# Side-chain substitutions in a minibinder against a Chryseobacterium CPCC family protein

A surface that mixes aromatic and aliphatic side chains with polar and charged ones poses a problem of balance: a binder must cover the greasy parts without leaving buried polar groups unpaired. The largely helical site examined here, on a CPCC family cysteine-rich protein from Chryseobacterium, was such a surface. All structures and binding effects described below were predicted by computation, not measured.

Target sequence: MKKVSREYAKTQLSLYEIFHSTEKELFDILNADYIYRTGKHEGENIPYQSLYDKPVFKFLVKYFNEIVIKGVSNSYLTQILKKSIEDEIEIVGNPEKMYECSCCGYLTLSNRAEYDICRLCSWEDDGTPTSEYEKYSSVNGCTLQEAKNKFLKSFHKKKIIFDKAI

Starting sequence of the 65-residue minibinder: SPLTMAEPHQHAELVVEALAEFAPKSEERVARIRARAREEIERRHPELPRPYDVFDLAISVLHRI

Here is the predicted structure of the unmutated complex.
């Protein structure tokens, strides 16, 4: 049994995601951060010369760790690590605190009832509890039941990177 | 594009550096892993390896050592 810290495993997954992203996707992240930090508008030249300058790359790793893969399951991290580690793996550390999405039932939300959009099924969390499945949700343009049915029709089991709430 | 073409060993070095921050490895061991990854990249696919091929190779070297 090989023990791997959650932070190490997350960083490996983030690196995987970075190296599988297009340059445009990565520059869009950097540009959005630049605009946010400086208040400058899109018409400005992007100040970054290379995605692989150490400070720039370090920011990308941090962004993926803290935003893109926040709340990733230890089960998924184990699956990723087993591609390169032959030993049995134990992830040391707990996932970040996440909240259940009413639509898909996975722990995908950073907060409850704050209109966060579920990264798995795209439900916008307006606070609708699972028991109110026939209530129309104006921000989602449908009932929770309709959103659940749409999710089940398009669901691909190999893309689950979050824990199910139960 | 003049903005983005890092050498393959630079990609491997970034991978090793990022992961070393979260692993209990000495600077000497990190340097050895970095050097081994460079050698394997140059030996196996020296011409125009894609970034994700470099990532896979660097991870393999890091976990083998």
């Amino acid at each position: 049994m090989k023990k791997v810290s959650r932070e190490y495993a997350k960083t490996q997954l983030s690196l995987y995601e970075i190296f599988h992203s297009t340059e445009k996707e990565l520059f869009d992240i950097l540009n959005a951060d630049y605009i946010y930090r400086t208040g400058k508008h899109e018409g400005e030249n992007i100040p970054y010369q290379s995605l692989y300058d150490k400070p720039v790359f370090k920011f990308l790793v941090k962004y993926f760790n803290e935003i893109v893969i926040k709340g990733v399951s230890n089960s998924y991290l184990t699956q990723i690590l087993k591609k390169s580690i032959e030993d049995e793996i134990e992830i040391v550390g707990n996932p970040e605190k996440m909240y259940e999405c009413s639509c898909c039932g996975y722990l995908t939300l950073s907060n409850r009832a704050e209109y966060d959009i579920c990264r798995l099924c795209s439900w916008e969390d307006d606070g609708t509890p699972t028991s109110e499945y026939e209530k129309y949700s104006s921000v989602n343009g449908c009932t929770l039941q309709e959103a659940k049915n749409k999710f089940l029709k398009s669901f691909h089991k190999k893309k689950i990177i979050f824990d199910k709430a139960i | 594009s003049p903005l983005t073409m890092a050498e393959p060993h630079q990609h491997a070095e970034l991978v090793v550096e990022a992961l070393a921050e979260f692993a209990p490895k000495s600077e000497e061991r990190v340097a050895r892993i970095r050097a081994r990854a460079r050698e394997e990249i140059e030996r196996r696919h020296p011409e125009l390896p894609r970034p994700y091929d470099v990532f896979d190779l660097a991870i393999s070297v890091l976990h083998r050592i």

Each design was made from, and compared with, the best sequence up to that point, called the parent sequence.

(1) For Ile59→Tyr, in binder helix 3, predicted binding was weakened relative to the parent sequence. The substitution exchanged a branched aliphatic side chain for a larger phenolic one. Neither sequence could be placed reliably on the target, so no contacts explained the loss. Ile59 was retained.

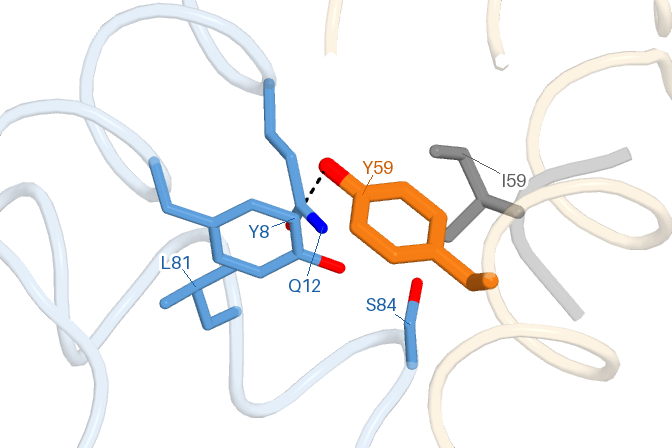
Ile59→Tyr is shown with target Tyr8, Gln12, Leu81 and Ser84, with the old side chain in gray, the new one in orange and target residues in blue. In every panel, a dashed line is a polar contact in that particular model; a bond that most other predictions lack is treated as absent in the text.

(2) With His63→Val, also in helix 3, predicted binding went down. Valine lacks the hydrogen-bonding nitrogens of histidine, but the binding geometry was uncertain both before and after, so the decline could not be traced to any contact. The starting sequence remained the parent.

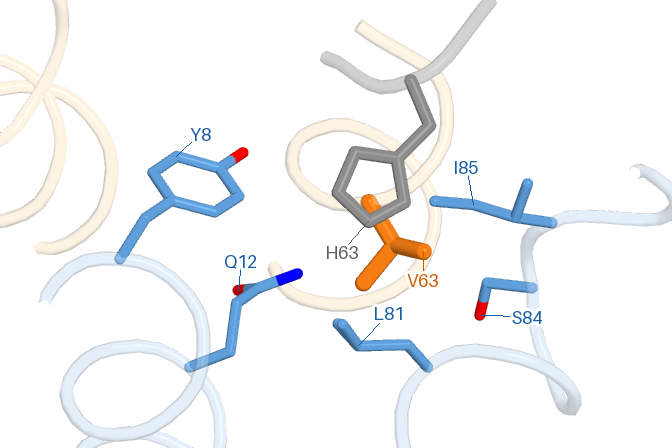
His63→Val is shown with target Tyr8, Gln12, Leu81, Ser84 and Ile85.

(3) On this prediction, Phe22→Val made binding far stronger. The binder now adopted a well-defined position, with Val22 of helix 1 resting against target Glu7, Tyr8 and Thr11. The phenyl ring had probably been too bulky for this spot, whereas the compact valine let the helices approach while still supplying nonpolar surface. This design became the parent sequence.

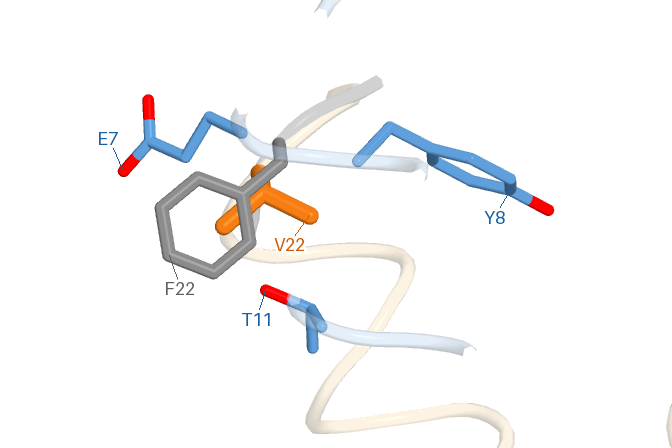
Phe22→Val is shown with target Glu7, Tyr8 and Thr11.

(4) Against the target, the form combining Glu17→Gly, Pro51→Lys and Ile59→Arg was predicted to perform far worse than the parent sequence. In the parent, Glu17 of helix 1 formed a salt bridge with target Lys54, while Pro51 and Ile59 of helix 3 lay against target Phe19 and Gln12, respectively. The variant had no dependable placement and was discarded. The lost charge pair, the flexibility of glycine or the new positive charges could each have contributed.

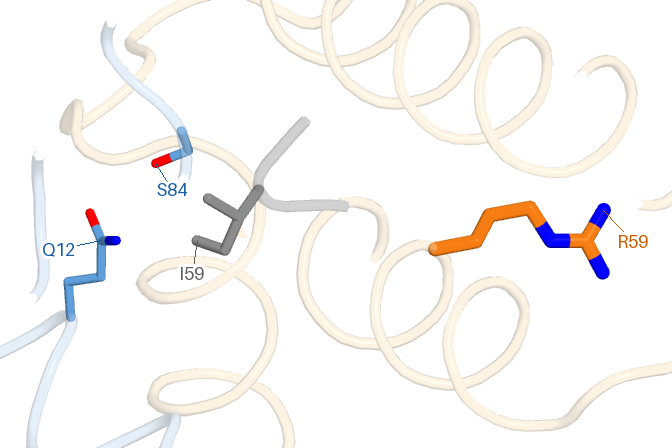
Ile59→Arg is overlaid on the parent structure, with target Gln12 and Ser84.

(5) Introducing Thr4→Lys into the binder's N-terminal loop kept its predicted affinity about the same. Thr4 had touched and hydrogen-bonded to target Glu23. Lys4 instead made backbone hydrogen bonds with target Gln49 and Ser50, and binder Leu3 gained contact with target Leu51. The loop appeared to trade one set of interactions for another of similar value, and the substitution was not carried forward.

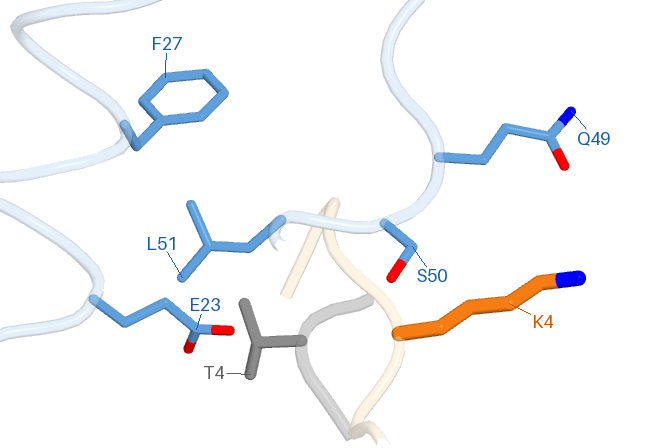
Thr4→Lys is shown with target Glu23, Phe27, Gln49, Ser50 and Leu51.

(6) Under Val22→Gly, computed affinity moved sharply downward. The side chain that had met target Glu7, Tyr8 and Thr11 was gone, and the complex was no longer well defined. Together with design 3, this suggested a size optimum, with phenylalanine too large and glycine too small, and perhaps too flexible for the helix. Val22 stayed.

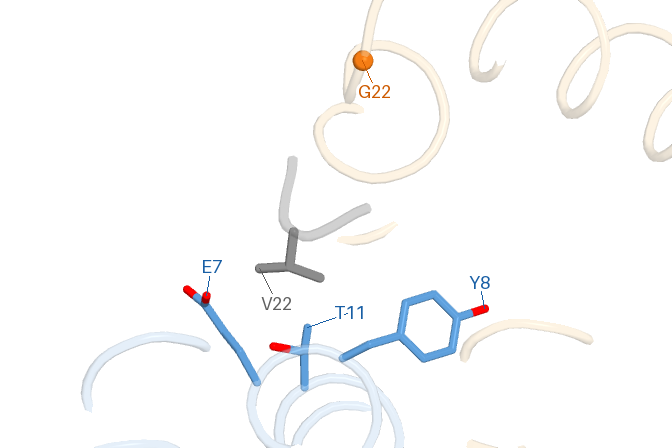
Val22→Gly is overlaid on the parent structure, with target Glu7, Tyr8 and Thr11.

(7) For His63→Glu, predicted binding was greatly weakened relative to the parent sequence. His63 had hydrogen-bonded to target Tyr8, Gln12 and Ser84 while nestling against Ser84 and Ile85; the variant could not be positioned with confidence. A histidine ring can both donate and accept hydrogen bonds, whereas a carboxylate only accepts them and is costly to remove from water, which may explain the loss. His63 was kept.

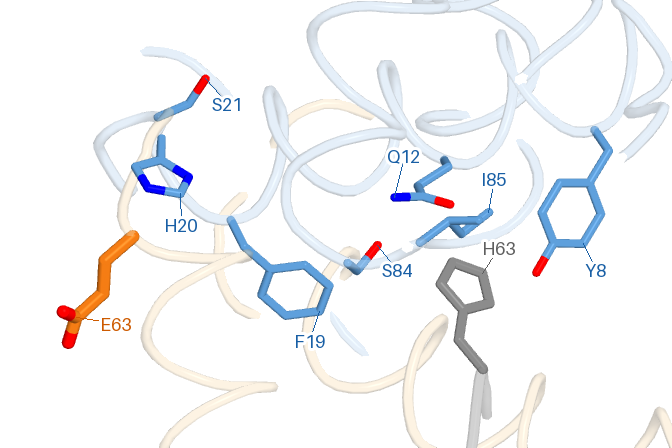
His63→Glu is overlaid on the parent structure, with target residues including Tyr8, Gln12, Ser84 and Ile85.

(8) With His45→Ser, Tyr52→Ser and Asp56→Ala together, predicted binding stayed roughly level. Binder positions 45, in helix 2, and 56, in helix 3, made no persistent target contact before or after. Binder Tyr52, in helix 3, had touched target Phe19 and His20, while serine reached only His20. The ring therefore seemed dispensable, although offsetting effects could not be excluded. The parent sequence was unchanged.

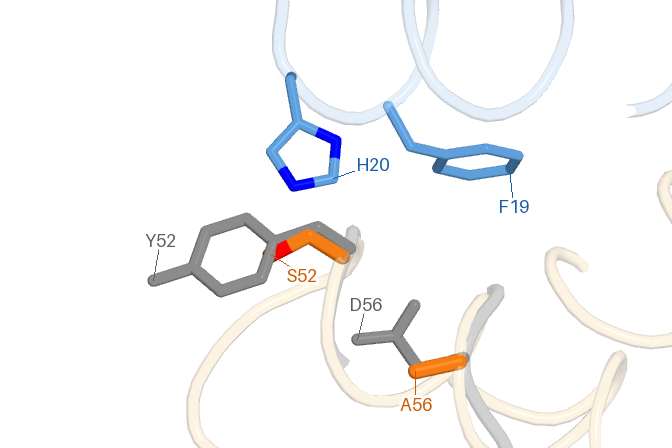
Tyr52→Ser and Asp56→Ala are shown with target Phe19 and His20.

(9) On this prediction, Leu19→Arg made binding far weaker. Leu19, in helix 1, had sat among target Tyr8, Thr11, Gln12 and Leu15, and with arginine no reliable binding mode emerged. A long, charged side chain was probably a poor match for a sheltered and partly hydrophobic space. Leu19 was retained.

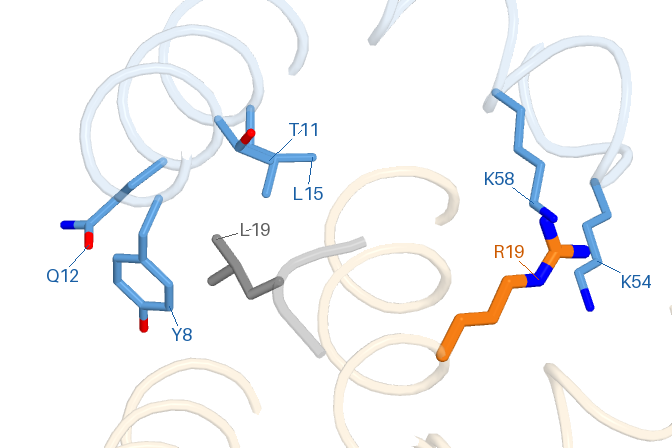
Leu19→Arg is overlaid on the parent structure, with target residues including Tyr8, Thr11, Gln12 and Leu15.

(10) Against the target, the Glu17→Trp form was predicted to perform far worse than the parent sequence. Tryptophan could not reproduce the salt bridge to target Lys54, and the binder's placement became uncertain. Loss of the negative charge offered an explanation consistent with design 4 as well, though the bulk of the indole may have added to the penalty here. Glu17 stayed.

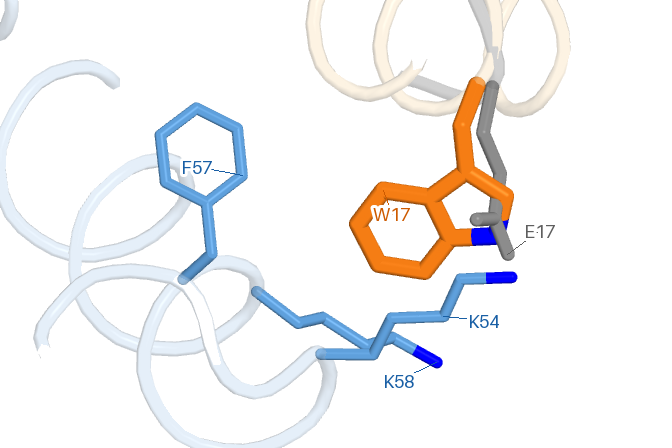
Glu17→Trp is shown with target Lys54, Phe57 and Lys58.

(11) Introducing His63→Ile into the binder greatly lowered its predicted affinity. Isoleucine offered nonpolar surface but no side-chain hydrogen bonds for target Tyr8, Gln12 or Ser84, and the model gave no settled complex. This suggested that the penalty in design 7 was not simply a matter of charge. The substitution was discarded.

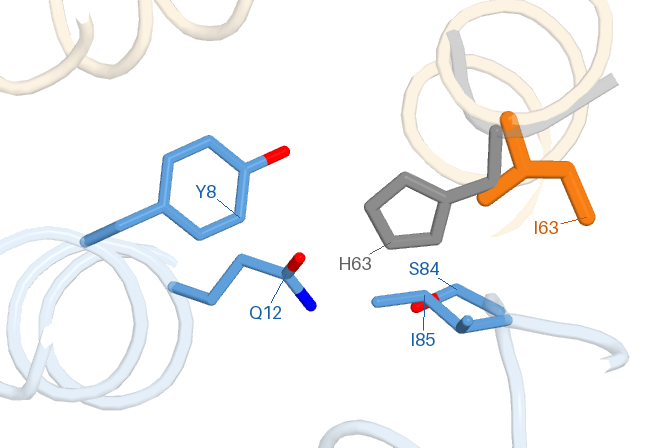
His63→Ile is shown with target Tyr8, Gln12, Ser84 and Ile85.

(12) Under His63→Phe, computed affinity moved steeply downward. Phenylalanine preserved a flat ring that might have lain against target Ser84 and Ile85, yet the binder again lacked a defined position. Since valine, glutamate, isoleucine and phenylalanine all fell short, the site appeared to favor the particular shape and hydrogen-bonding pattern of histidine, which was retained.

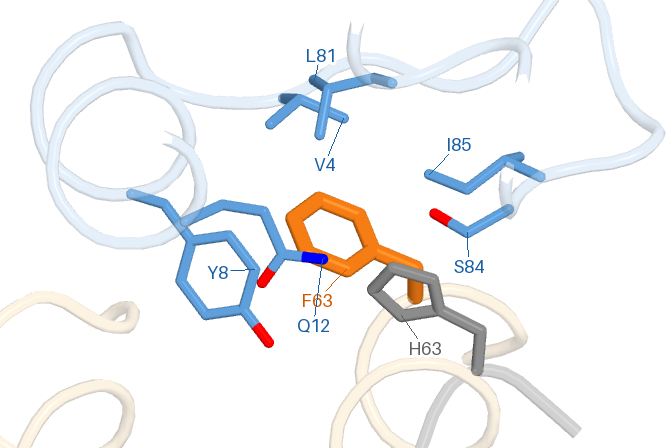
His63→Phe is shown with target Val4, Tyr8, Gln12, Leu81, Ser84 and Ile85.

(13) For Gln10→Lys, His11→Leu and Tyr52→Ser together, predicted binding was greatly improved relative to the parent sequence. In helix 1, Gln10 had hydrogen-bonded to the backbone of target Tyr52, whereas Lys10 leaned against that residue. Leu11 kept the contacts of His11 with target Phe19 and Tyr52 and added Leu51. Binder Ser52 again touched only target His20. The binder's N-terminal loop also shifted: Pro2 met target Leu26, Leu3 moved from target Gln49 to Leu51, and Thr4 lost its packing against target Glu23 but gained a backbone hydrogen bond to target Tyr52. A better hydrophobic match at position 11 was a plausible contributor, but no substitution was tested alone. All three entered the parent sequence.

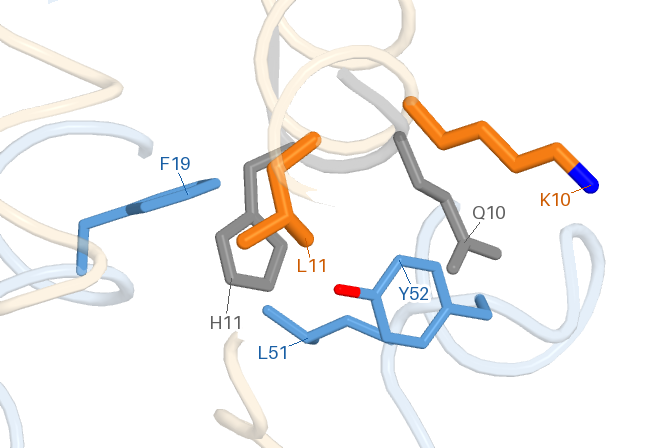
His11→Leu and Gln10→Lys are shown with target Phe19, Leu51 and Tyr52.

(14) With Ile59→Arg alone, predicted binding went down sharply. Ile59 had rested against target Gln12, and the variant could not be placed reliably. Taken with the tyrosine of design 1, this pointed to a preference for a compact, nonpolar side chain. It also suggested that this arginine had contributed to the loss in design 4. Ile59 was kept.

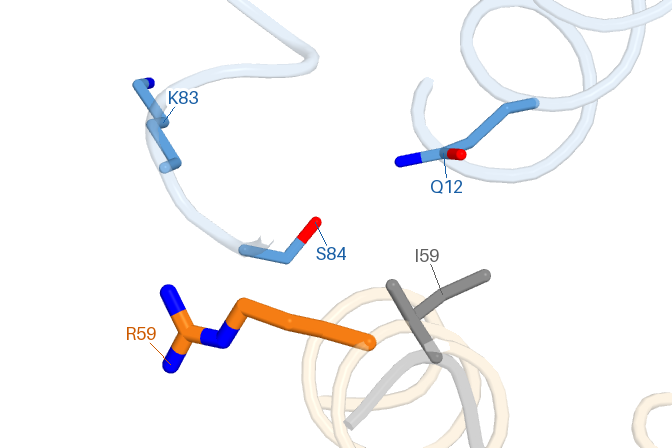
Ile59→Arg is overlaid on the parent structure, with target Gln12, Lys83 and Ser84.

(15) On this prediction, Leu19→Phe made binding weaker. Like leucine, phenylalanine contacted target Tyr8, Thr11, Gln12 and Leu15. Binder Lys10 gained a salt bridge with target Asp53, but the loop interactions of binder Pro2, Leu3 and Thr4 with target Leu26, Leu51 and Tyr52, respectively, were lost. The larger ring may have shifted the binder enough to loosen this distant loop. The penalty was milder than with arginine, but Leu19 stayed.

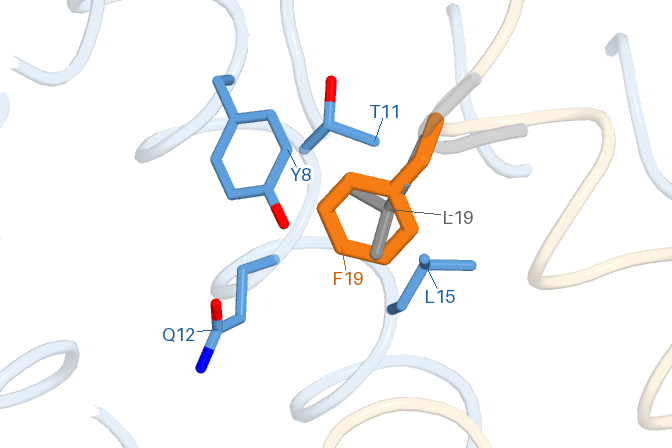
Leu19→Phe is shown with target Tyr8, Thr11, Gln12 and Leu15.

(16) Against the target, the Ala6→Ile form was predicted to perform worse than the parent sequence. Ala6, in the N-terminal loop, had only grazed target Tyr52, and isoleucine made fuller contact. However, that tyrosine lost its backbone hydrogen bond with binder Thr4 and its contact with binder Lys10, and binder Pro2 left target Leu26. The added bulk apparently displaced more than it contributed, and Ala6 was retained.

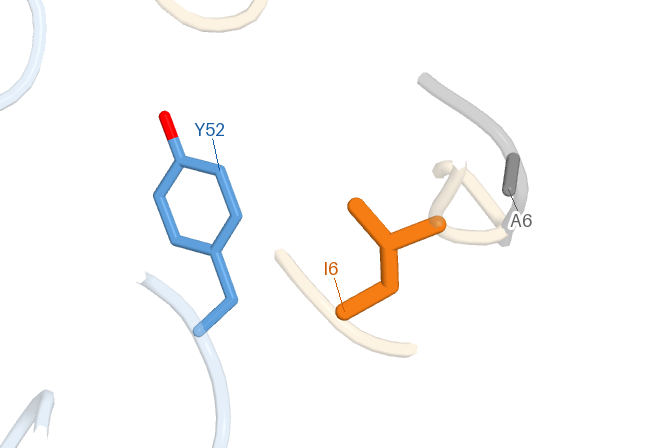
Ala6→Ile is shown with target Tyr52.

(17) Introducing Lys25→Trp into the binder raised its predicted affinity. Lys25, in the loop after helix 1, had made no lasting contact, whereas tryptophan lay against target Tyr8. The broad indole probably covered more of that aromatic side chain, outweighing the lost contact between binder Pro2 and target Leu26. The substitution was carried forward.

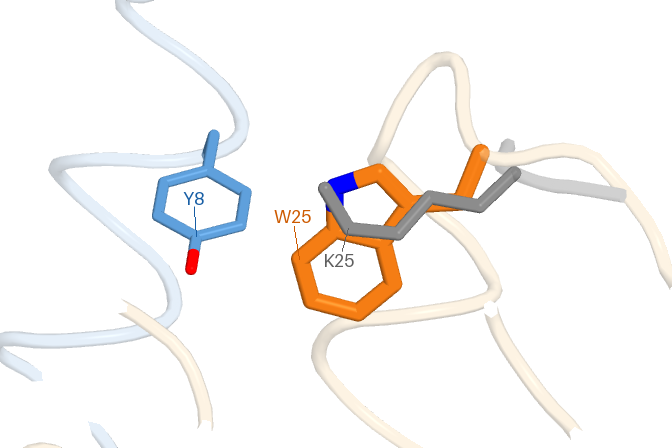
Lys25→Trp is shown with target Tyr8.

Design 17 was the best overall, carrying Gln10→Lys, His11→Leu, Phe22→Val, Lys25→Trp and Tyr52→Ser. Its interface was modelled with confidence, and its predicted binding was far better than that of the starting sequence.

Final sequence: SPLTMAEPHKLAELVVEALAEVAPWSEERVARIRARAREEIERRHPELPRPSDVFDLAISVLHRI

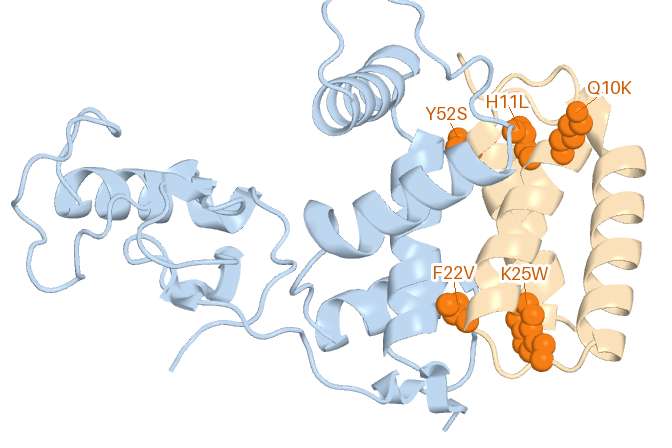
The final complex is shown with the target in pale blue, the binder in pale orange and the side chains that differ from the start as orange spheres.

The predictions favored a closely fitted nonpolar core. Around target Tyr8, this meant leucine at binder position 19, a small branched residue at 22 and tryptophan at 25, with a compact aliphatic residue at 59 against target Gln12. Binder Leu3, Leu11 and Leu14 gathered around target Tyr52, while binder Val15, Ala18, Pro51 and Phe55 covered the patch formed by target Leu15, Tyr16 and Phe19, although none of these was varied alone.

The predictions also favored specific polar partners: histidine at binder position 63 for target Tyr8, Gln12 and Ser84, and glutamate at 17 for target Lys54. Binder Glu21 paired similarly with target Lys58 but was not tested. They disfavored arginine at binder positions 19 and 59, phenylalanine at 19 and 22, glycine at 22, added bulk at 6, and every replacement tried for Glu17 or His63.